Biochemist: What is the target, and where is the site?

Structural biologist: It is ribosomal protein S10 from Heterosigma akashiwo, possibly a single domain. The site spans a helix, the following loop and a strand. All structures and binding effects here are computed, not measured.

Biochemist: The target sequence is: MQCRISIESFCVKSINHFVQHLEWFLNSKTMVHSTFKNFWSVKVVYLPTLKKKHTLLKSPHVNKTAREQFEVRIYKRLICIDTCVPLKKQSFLRIIYSLQKLLTTKSYNKFMRSKINIFI

The starting binder, a nanobody, is: QVQLVESVGGLVQPGDSLRLSCAASGPTSDIRSMAWFRQVPGKEREFVSHINSAGYTNYADSVEGRFTISRDSAKRTVYLQMNTLAPEDTAAYYCAATNQYGLNIYREDYYDSWGQGTLVTVSS

In silico complex, binder last:
Amino acid sequence: MQCRISIESFCVKSINHFVQHLEWFLNSKTMVHSTFKNFWSVKVVYLPTLKKKHTLLKSPHVNKTAREQFEVRIYKRLICIDTCVPLKKQSFLRIIYSLQKLLTTKSYNKFMRSKINIFI
Amino acid sequence: QVQLVESVGGLVQPGDSLRLSCAASGPTSDIRSMAWFRQVPGKEREFVSHINSAGYTNYADSVEGRFTISRDSAKRTVYLQMNTLAPEDTAAYYCAATNQYGLNIYREDYYDSWGQGTLVTVSS
Repeated sequence: MQCRISIESFCVKSINHFVQHLEWFLNSKTMVHSTFKNFWSVKVVYLPTLKKKHTLLKSPHVNKTAREQFEVRIYKRLICIDTCVPLKKQSFLRIIYSLQKLLTTKSYNKFMRSKINIFI
Repeated sequence: QVQLVESVGGLVQPGDSLRLSCAASGPTSDIRSMAWFRQVPGKEREFVSHINSAGYTNYADSVEGRFTISRDSAKRTVYLQMNTLAPEDTAAYYCAATNQYGLNIYREDYYDSWGQGTLVTVSS
């Protein structure tokens, strides 16, 4: 069973903080019963950063290109969560529901866009 | 390479407290998390505690409630406050660090840097 979380943000600090919060959540006693410790495989994939460049003209009546360019960067991560042992479908879905609740908390919705995909 | 140096341990009595520190040097910007392990002679090294760079902590069941891991990012130092020490806490304590986001934080092979270890003895 697999769960994939796609995360996008302008703020790399927010993504890094969430990844570390998720690490703690998955290693917590509520997510890892003593018989299921070490049954999670998680991988963080760094996807290509989306870069958008914008050019501002300093003045429309000046032909000298005092161009100012700024770059908007959208950082992308893919978090792949695999179970190393067969779990009951309902146990897996309960874990995914808890992850959804974590992702929809107020502090993460402000600066991150996320999507969860489940493969059973 | 990241180098880790533990503080001097000690000999204490049951019920006492002891604080260990581990200072990191070298390319410490690569450190994502730090941990403490311990080893009783003749046994495998066992997980004690872990802290990541966001400050989230995990503990082994045998030490939870008695031990506290913390860090000082400015000093690149991790601490282990050990309270209510018992004879079964007698071991060599090792500091560890990794440059990866950790799952299976309980496994030795997830850590790429290790300290030399420091002996803690709890006996009457």

Both are numbered sequentially, without antibody conventions, and all mutations are in the binder. Briefly: His50→Tyr and binding?

Structural biologist: It is predicted to impair it. His50, in CDR2, only grazes the target's Glu23. Tyrosine may be too bulky, but the variant has no reliable pose to check.

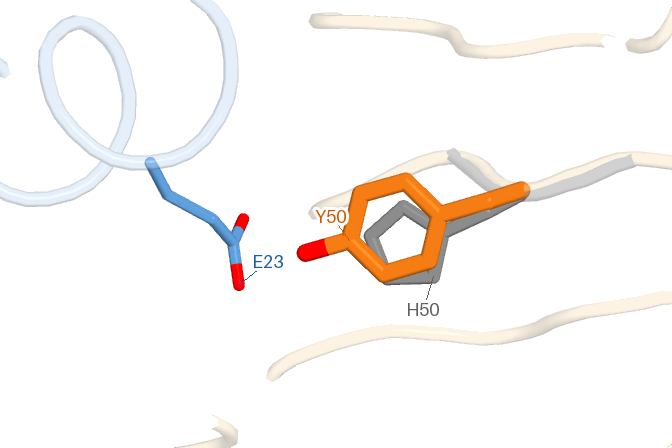
His50→Tyr is overlaid on the earlier pose near Glu23, with the old side chain gray, the new orange and target residues blue. Throughout, dashed lines are the polar contacts of just the one model drawn; the text counts only contacts that most of the models share.

Biochemist: Is complex formation favoured or disfavoured by His50→Asn/Asn104→Leu/Tyr106→Leu?

Structural biologist: Disfavoured, in the prediction, with an uncertain pose. In CDR3, Asn104 brushes the target's Trp40, and Tyr106 hydrogen-bonds to the target's Asn27 backbone. Leucine side chains cannot hydrogen-bond, but no mutation can be blamed individually.

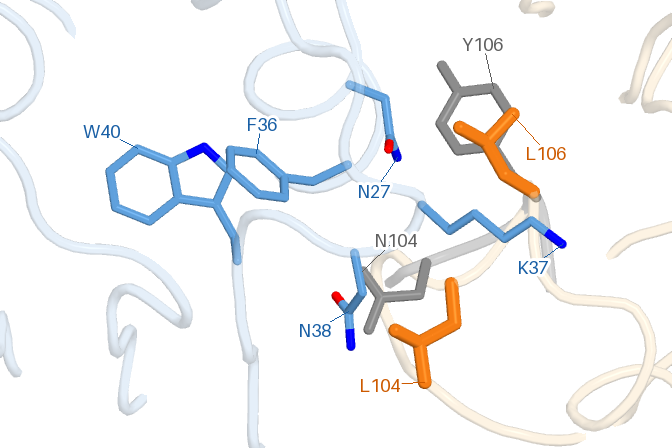
Tyr106→Leu and Asn104→Leu are shown with target Asn27, Lys37, Asn38 and Trp40.

Biochemist: Does Ala54→Val weaken binding?

Structural biologist: No, predicted binding looks about the same, so the incumbent, our best design so far, stays. This CDR2 position keeps its packing on the target's Gln20 and trades a backbone hydrogen bond there for contact with His17, perhaps an even exchange.

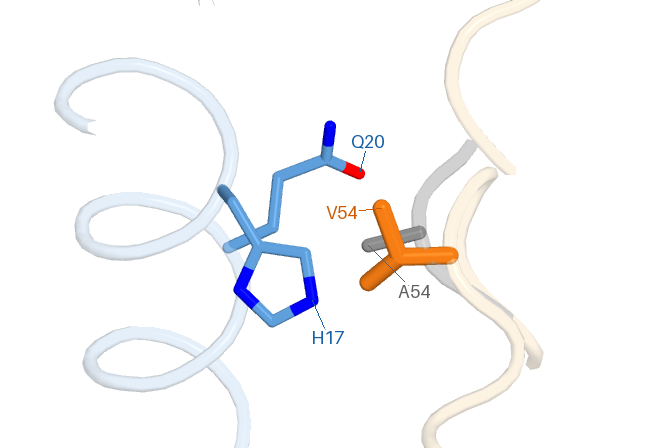
Ala54→Val is shown with target His17 and Gln20.

Biochemist: And Asn52→Glu?

Structural biologist: Modelled binding suffers, and the pose is unreliable. Asn52, in CDR2, hydrogen-bonds to the target's Glu23 and Gln20 backbone. Glutamate cannot donate such bonds and would probably repel Glu23.

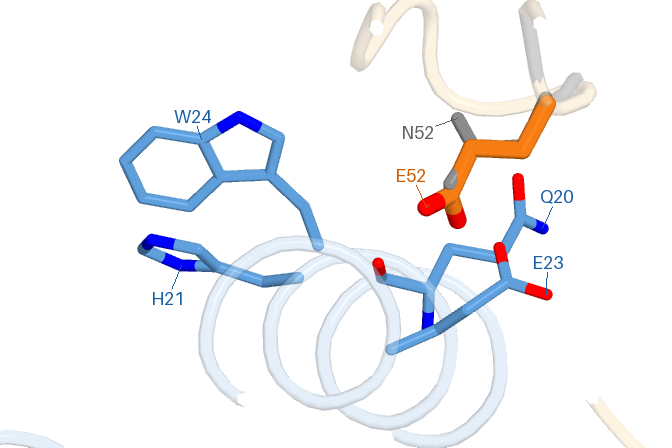
Asn52→Glu is overlaid on the earlier pose near target Gln20 and Glu23.

Biochemist: Is the complex favoured by Asn52→Lys/Tyr101→Phe/Tyr106→Ser?

Structural biologist: It is predicted to be disfavoured, without a trustworthy pose. Besides altering the hydrogen-bonding Asn52 and Tyr106, this removes the hydroxyl from CDR3's Tyr101, which bonds to the target's Asn16. Any of these could matter.

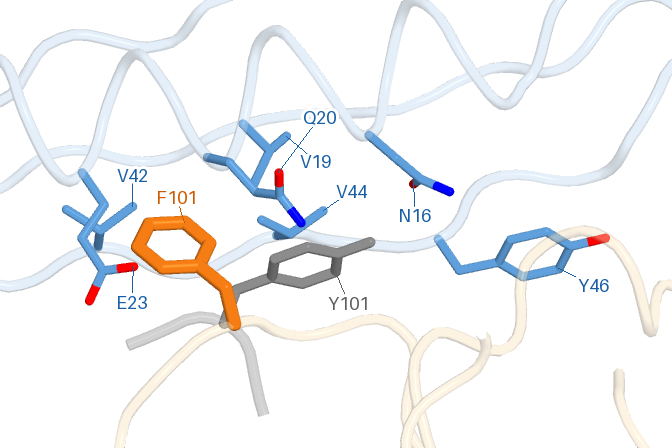
Tyr101→Phe is shown with target Asn16, Val19 and Gln20.

Biochemist: Does Asn58→Gln weaken binding?

Structural biologist: No, it looks essentially unaffected in the model. CDR2's Asn58 skims the target's Trp24, Asn27 and Ser28. The longer glutamine packs against the first two and bonds to Trp24's backbone, yet the added contacts bring no clear gain. Asn58 stays.

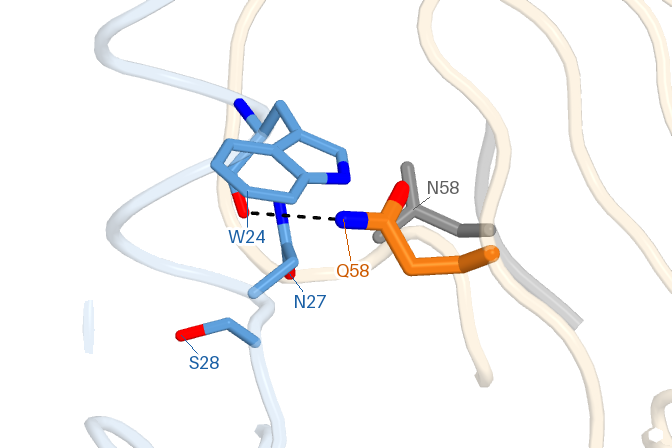
Asn58→Gln is shown with target Trp24, Asn27 and Ser28.

Biochemist: What about Asn58→Gly?

Structural biologist: That impairs predicted binding and leaves the pose in doubt. Since either amide works, a side chain here may provide useful light contact or steady the backbone.

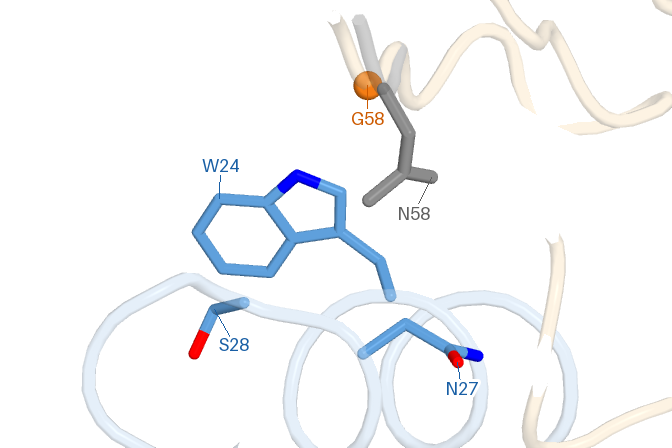
Asn58→Gly is shown with target Trp24, Asn27 and Ser28.

Biochemist: Does Asn52→Pro favour or disfavour the complex?

Structural biologist: It disfavours it in the prediction, and no dependable pose emerges. Proline cannot supply asparagine's bonds to the target's Gln20 and Glu23, and may distort CDR2.

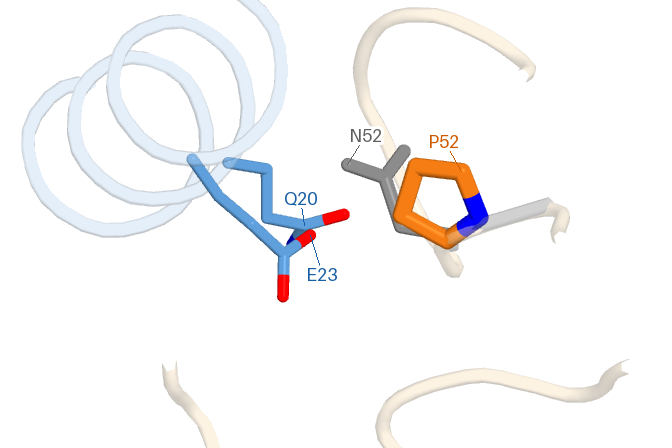
Asn52→Pro is overlaid on the earlier pose near target Gln20 and Glu23.

Biochemist: Does Gly102→Thr weaken binding?

Structural biologist: No, it is predicted to strengthen it, and this becomes the incumbent. In CDR3, glycine grazes the target's Glu23 and Asn27, and threonine only grazes Val42. Elsewhere, binder Arg32 gains a salt bridge to Glu23, and binder Asn104 a hydrogen bond to Trp40's backbone. Threonine may help indirectly, by settling the loop.

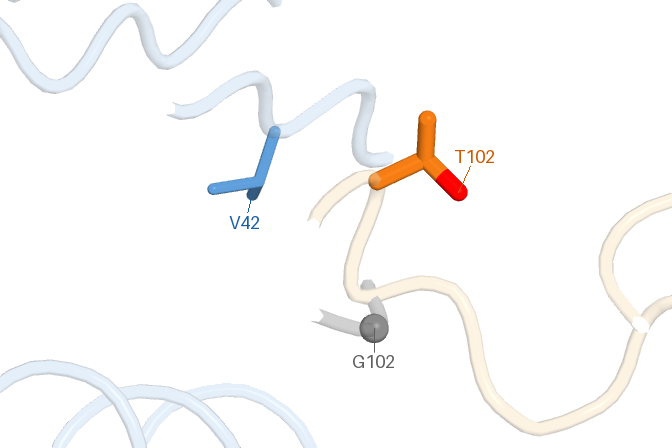
Gly102→Thr is shown near target Val42, with the old binder overlaid on the new pose.

Biochemist: Briefly: Leu103→Trp and binding?

Structural biologist: It greatly improves predicted binding and is carried forward. Leucine packs against the target's Glu23 and Val42, with a backbone bond to Asn27. Tryptophan covers Val19, Leu22, Glu23, Leu26 and Val42, so its broad ring probably buries a largely hydrophobic patch between helix and strand. Binder Thr102 now hydrogen-bonds to Glu23 and Asn27, although Arg32's salt bridge and some CDR2 packing on Gln20 are lost.

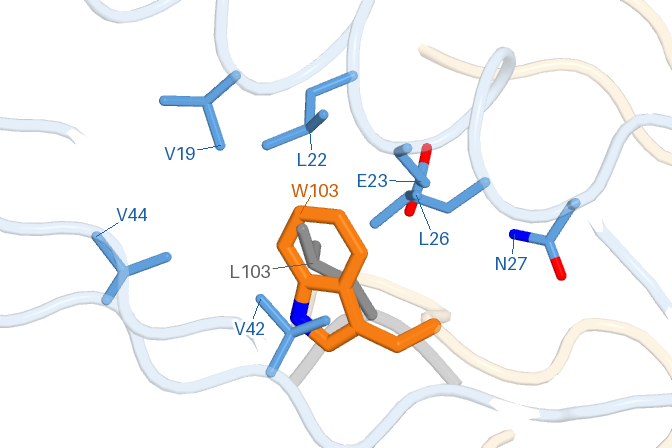
Leu103→Trp is shown with target Val19, Leu22, Glu23, Leu26 and Val42.

Biochemist: Is complex formation favoured or disfavoured by Ala54→Ser/Trp103→Tyr/Asn104→Tyr?

Structural biologist: Strongly disfavoured, by prediction, with no credible pose. A smaller, more polar ring at 103 may cover that patch poorly. But Ala54, against the target's Gln20, and Asn104, against its Asn38, change too, so the cause is unresolved.

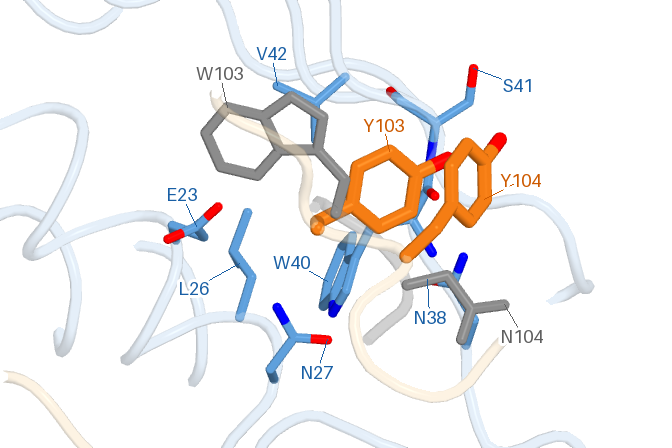
Trp103→Tyr and Asn104→Tyr are overlaid on the earlier pose near target Leu26, Asn38, Trp40 and Val42.

Biochemist: Does Ala54→Arg weaken binding?

Structural biologist: Yes, in the model it does. Arginine packs against the target's His17 and Gln20 and hydrogen-bonds to His17. However, the backbone bonds from binder positions 53 and 54 to Gln20 disappear, and binder Tyr56 switches its hydrogen bond from His21 to His17. That rearrangement may cost more than it gains.

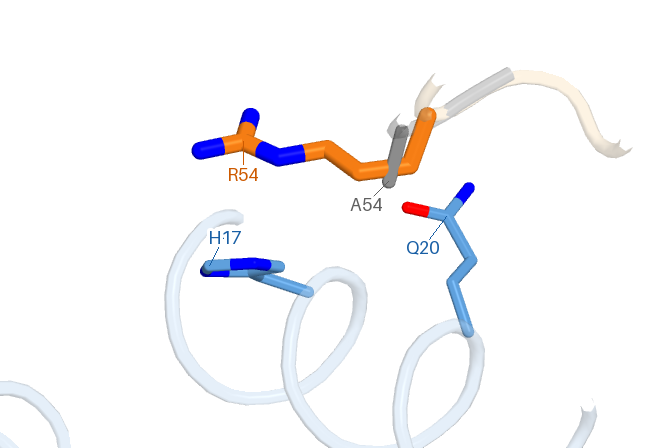
Ala54→Arg is shown with target His17 and Gln20.

Biochemist: How does Asn52→Ala/Trp103→Leu/Tyr106→Leu affect binding?

Structural biologist: The predicted loss is large, and the pose uncertain. It removes Asn52's hydrogen-bonding amide, reverses the helpful tryptophan mutation and replaces Tyr106, now resting on the target's Lys37. Their shares cannot be separated.

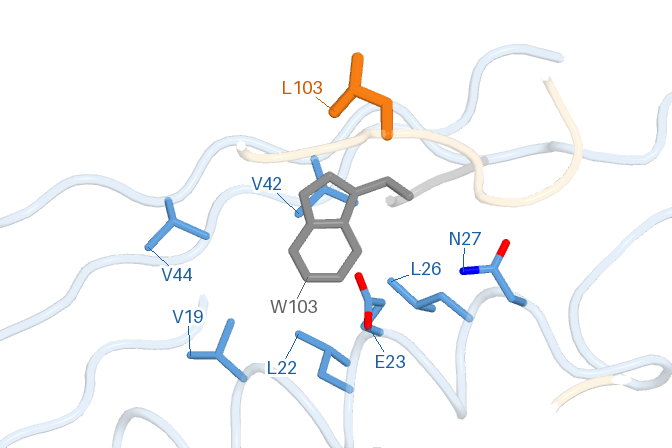
Trp103→Leu is overlaid on the earlier pose near target Val19, Leu22, Leu26 and Val42.

Biochemist: Is the complex favoured or disfavoured by Ala54→Arg/Tyr56→Leu/Tyr106→Arg?

Structural biologist: Favoured, the prediction says, and all three enter the incumbent. Arg54 packs on the target's Gln20 without alanine's backbone bond. Leu56, in CDR2, keeps tyrosine's packing on His21 and Trp24 but loses the His17 contact and His21 hydrogen bond. Arg106 still lies against Lys37, which gains a salt bridge from binder framework residue Glu44. Since Arg54 alone is unfavourable, the gain presumably depends on one or both companions.

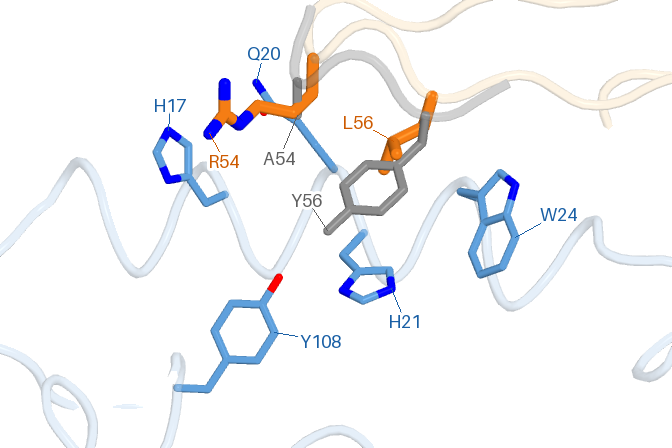
Tyr56→Leu and Ala54→Arg are shown with target His17, Gln20, His21 and Trp24.

Biochemist: Does Ser33→Arg weaken binding?

Structural biologist: Yes, sharply, according to the model. Ser33, in CDR1, lies at the edge of contact with the target's Glu23. Arginine offers a complementary charge but may lack room; the pose is too uncertain to tell.

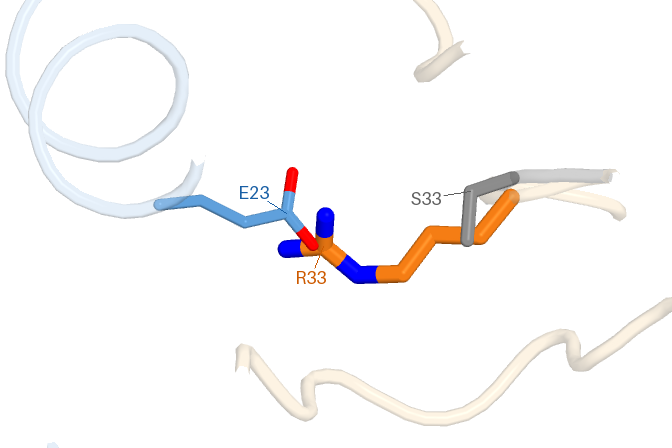
Ser33→Arg is overlaid on the earlier pose near target Glu23.

Biochemist: And the effect of Leu56→Val?

Structural biologist: It badly impairs predicted binding, leaving no convincing pose. Leucine, like tyrosine before it, reaches the target's His21 and Trp24. The shorter, beta-branched valine probably falls short.

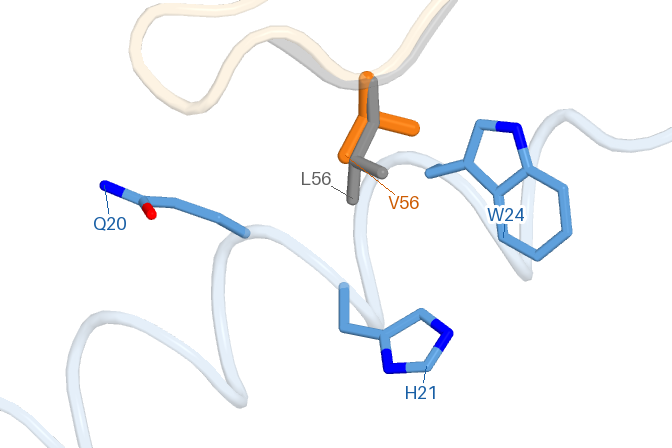
Leu56→Val is overlaid on the earlier pose near target Gln20, His21 and Trp24.

Biochemist: Which design is best overall?

Structural biologist: The one carrying Ala54→Arg/Tyr56→Leu/Gly102→Thr/Leu103→Trp/Tyr106→Arg. It is predicted to bind far better than the start, with a confidently modelled interface.

Its sequence is: QVQLVESVGGLVQPGDSLRLSCAASGPTSDIRSMAWFRQVPGKEREFVSHINSRGLTNYADSVEGRFTISRDSAKRTVYLQMNTLAPEDTAAYYCAATNQYTWNIRREDYYDSWGQGTLVTVSS

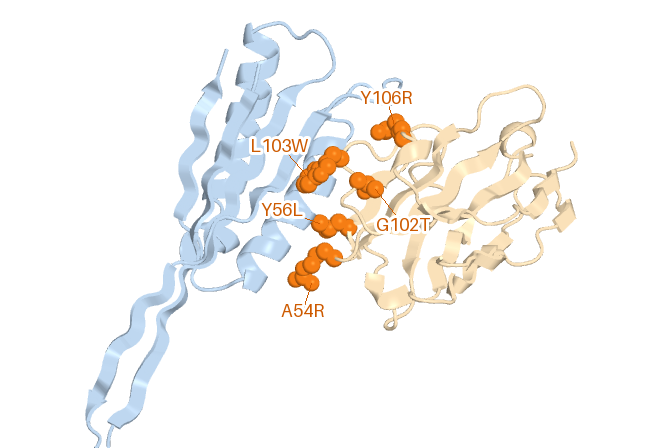
The final complex is shown with the target pale blue, the binder pale orange and the mutated side chains as orange spheres.

Biochemist: So what does this target want from a binder?

Structural biologist: The predictions favour a broad hydrophobic ring, Trp103, over the target's Val19, Leu22, Leu26 and Val42, with Thr102 beside it hydrogen-bonding to Glu23 and Asn27. In CDR2 they favour Asn52's short amide for the target's Gln20 and Glu23, an amide at 58, and a side chain at 56 long enough to reach His21 and Trp24. Binder Tyr101 packs along the helix and Asn104 bonds to the target's backbone at Phe39 and Trp40. The acidic framework residues Glu44 and Asp61 pair with the target's Lys37 and Lys29, though neither is tested by mutation.

The predictions argue against replacing Asn52, and against arginine at 33, tyrosine at 50, valine at 56 and glycine at 58. Arginine at 54 fares well only alongside the mutations at 56 and 106.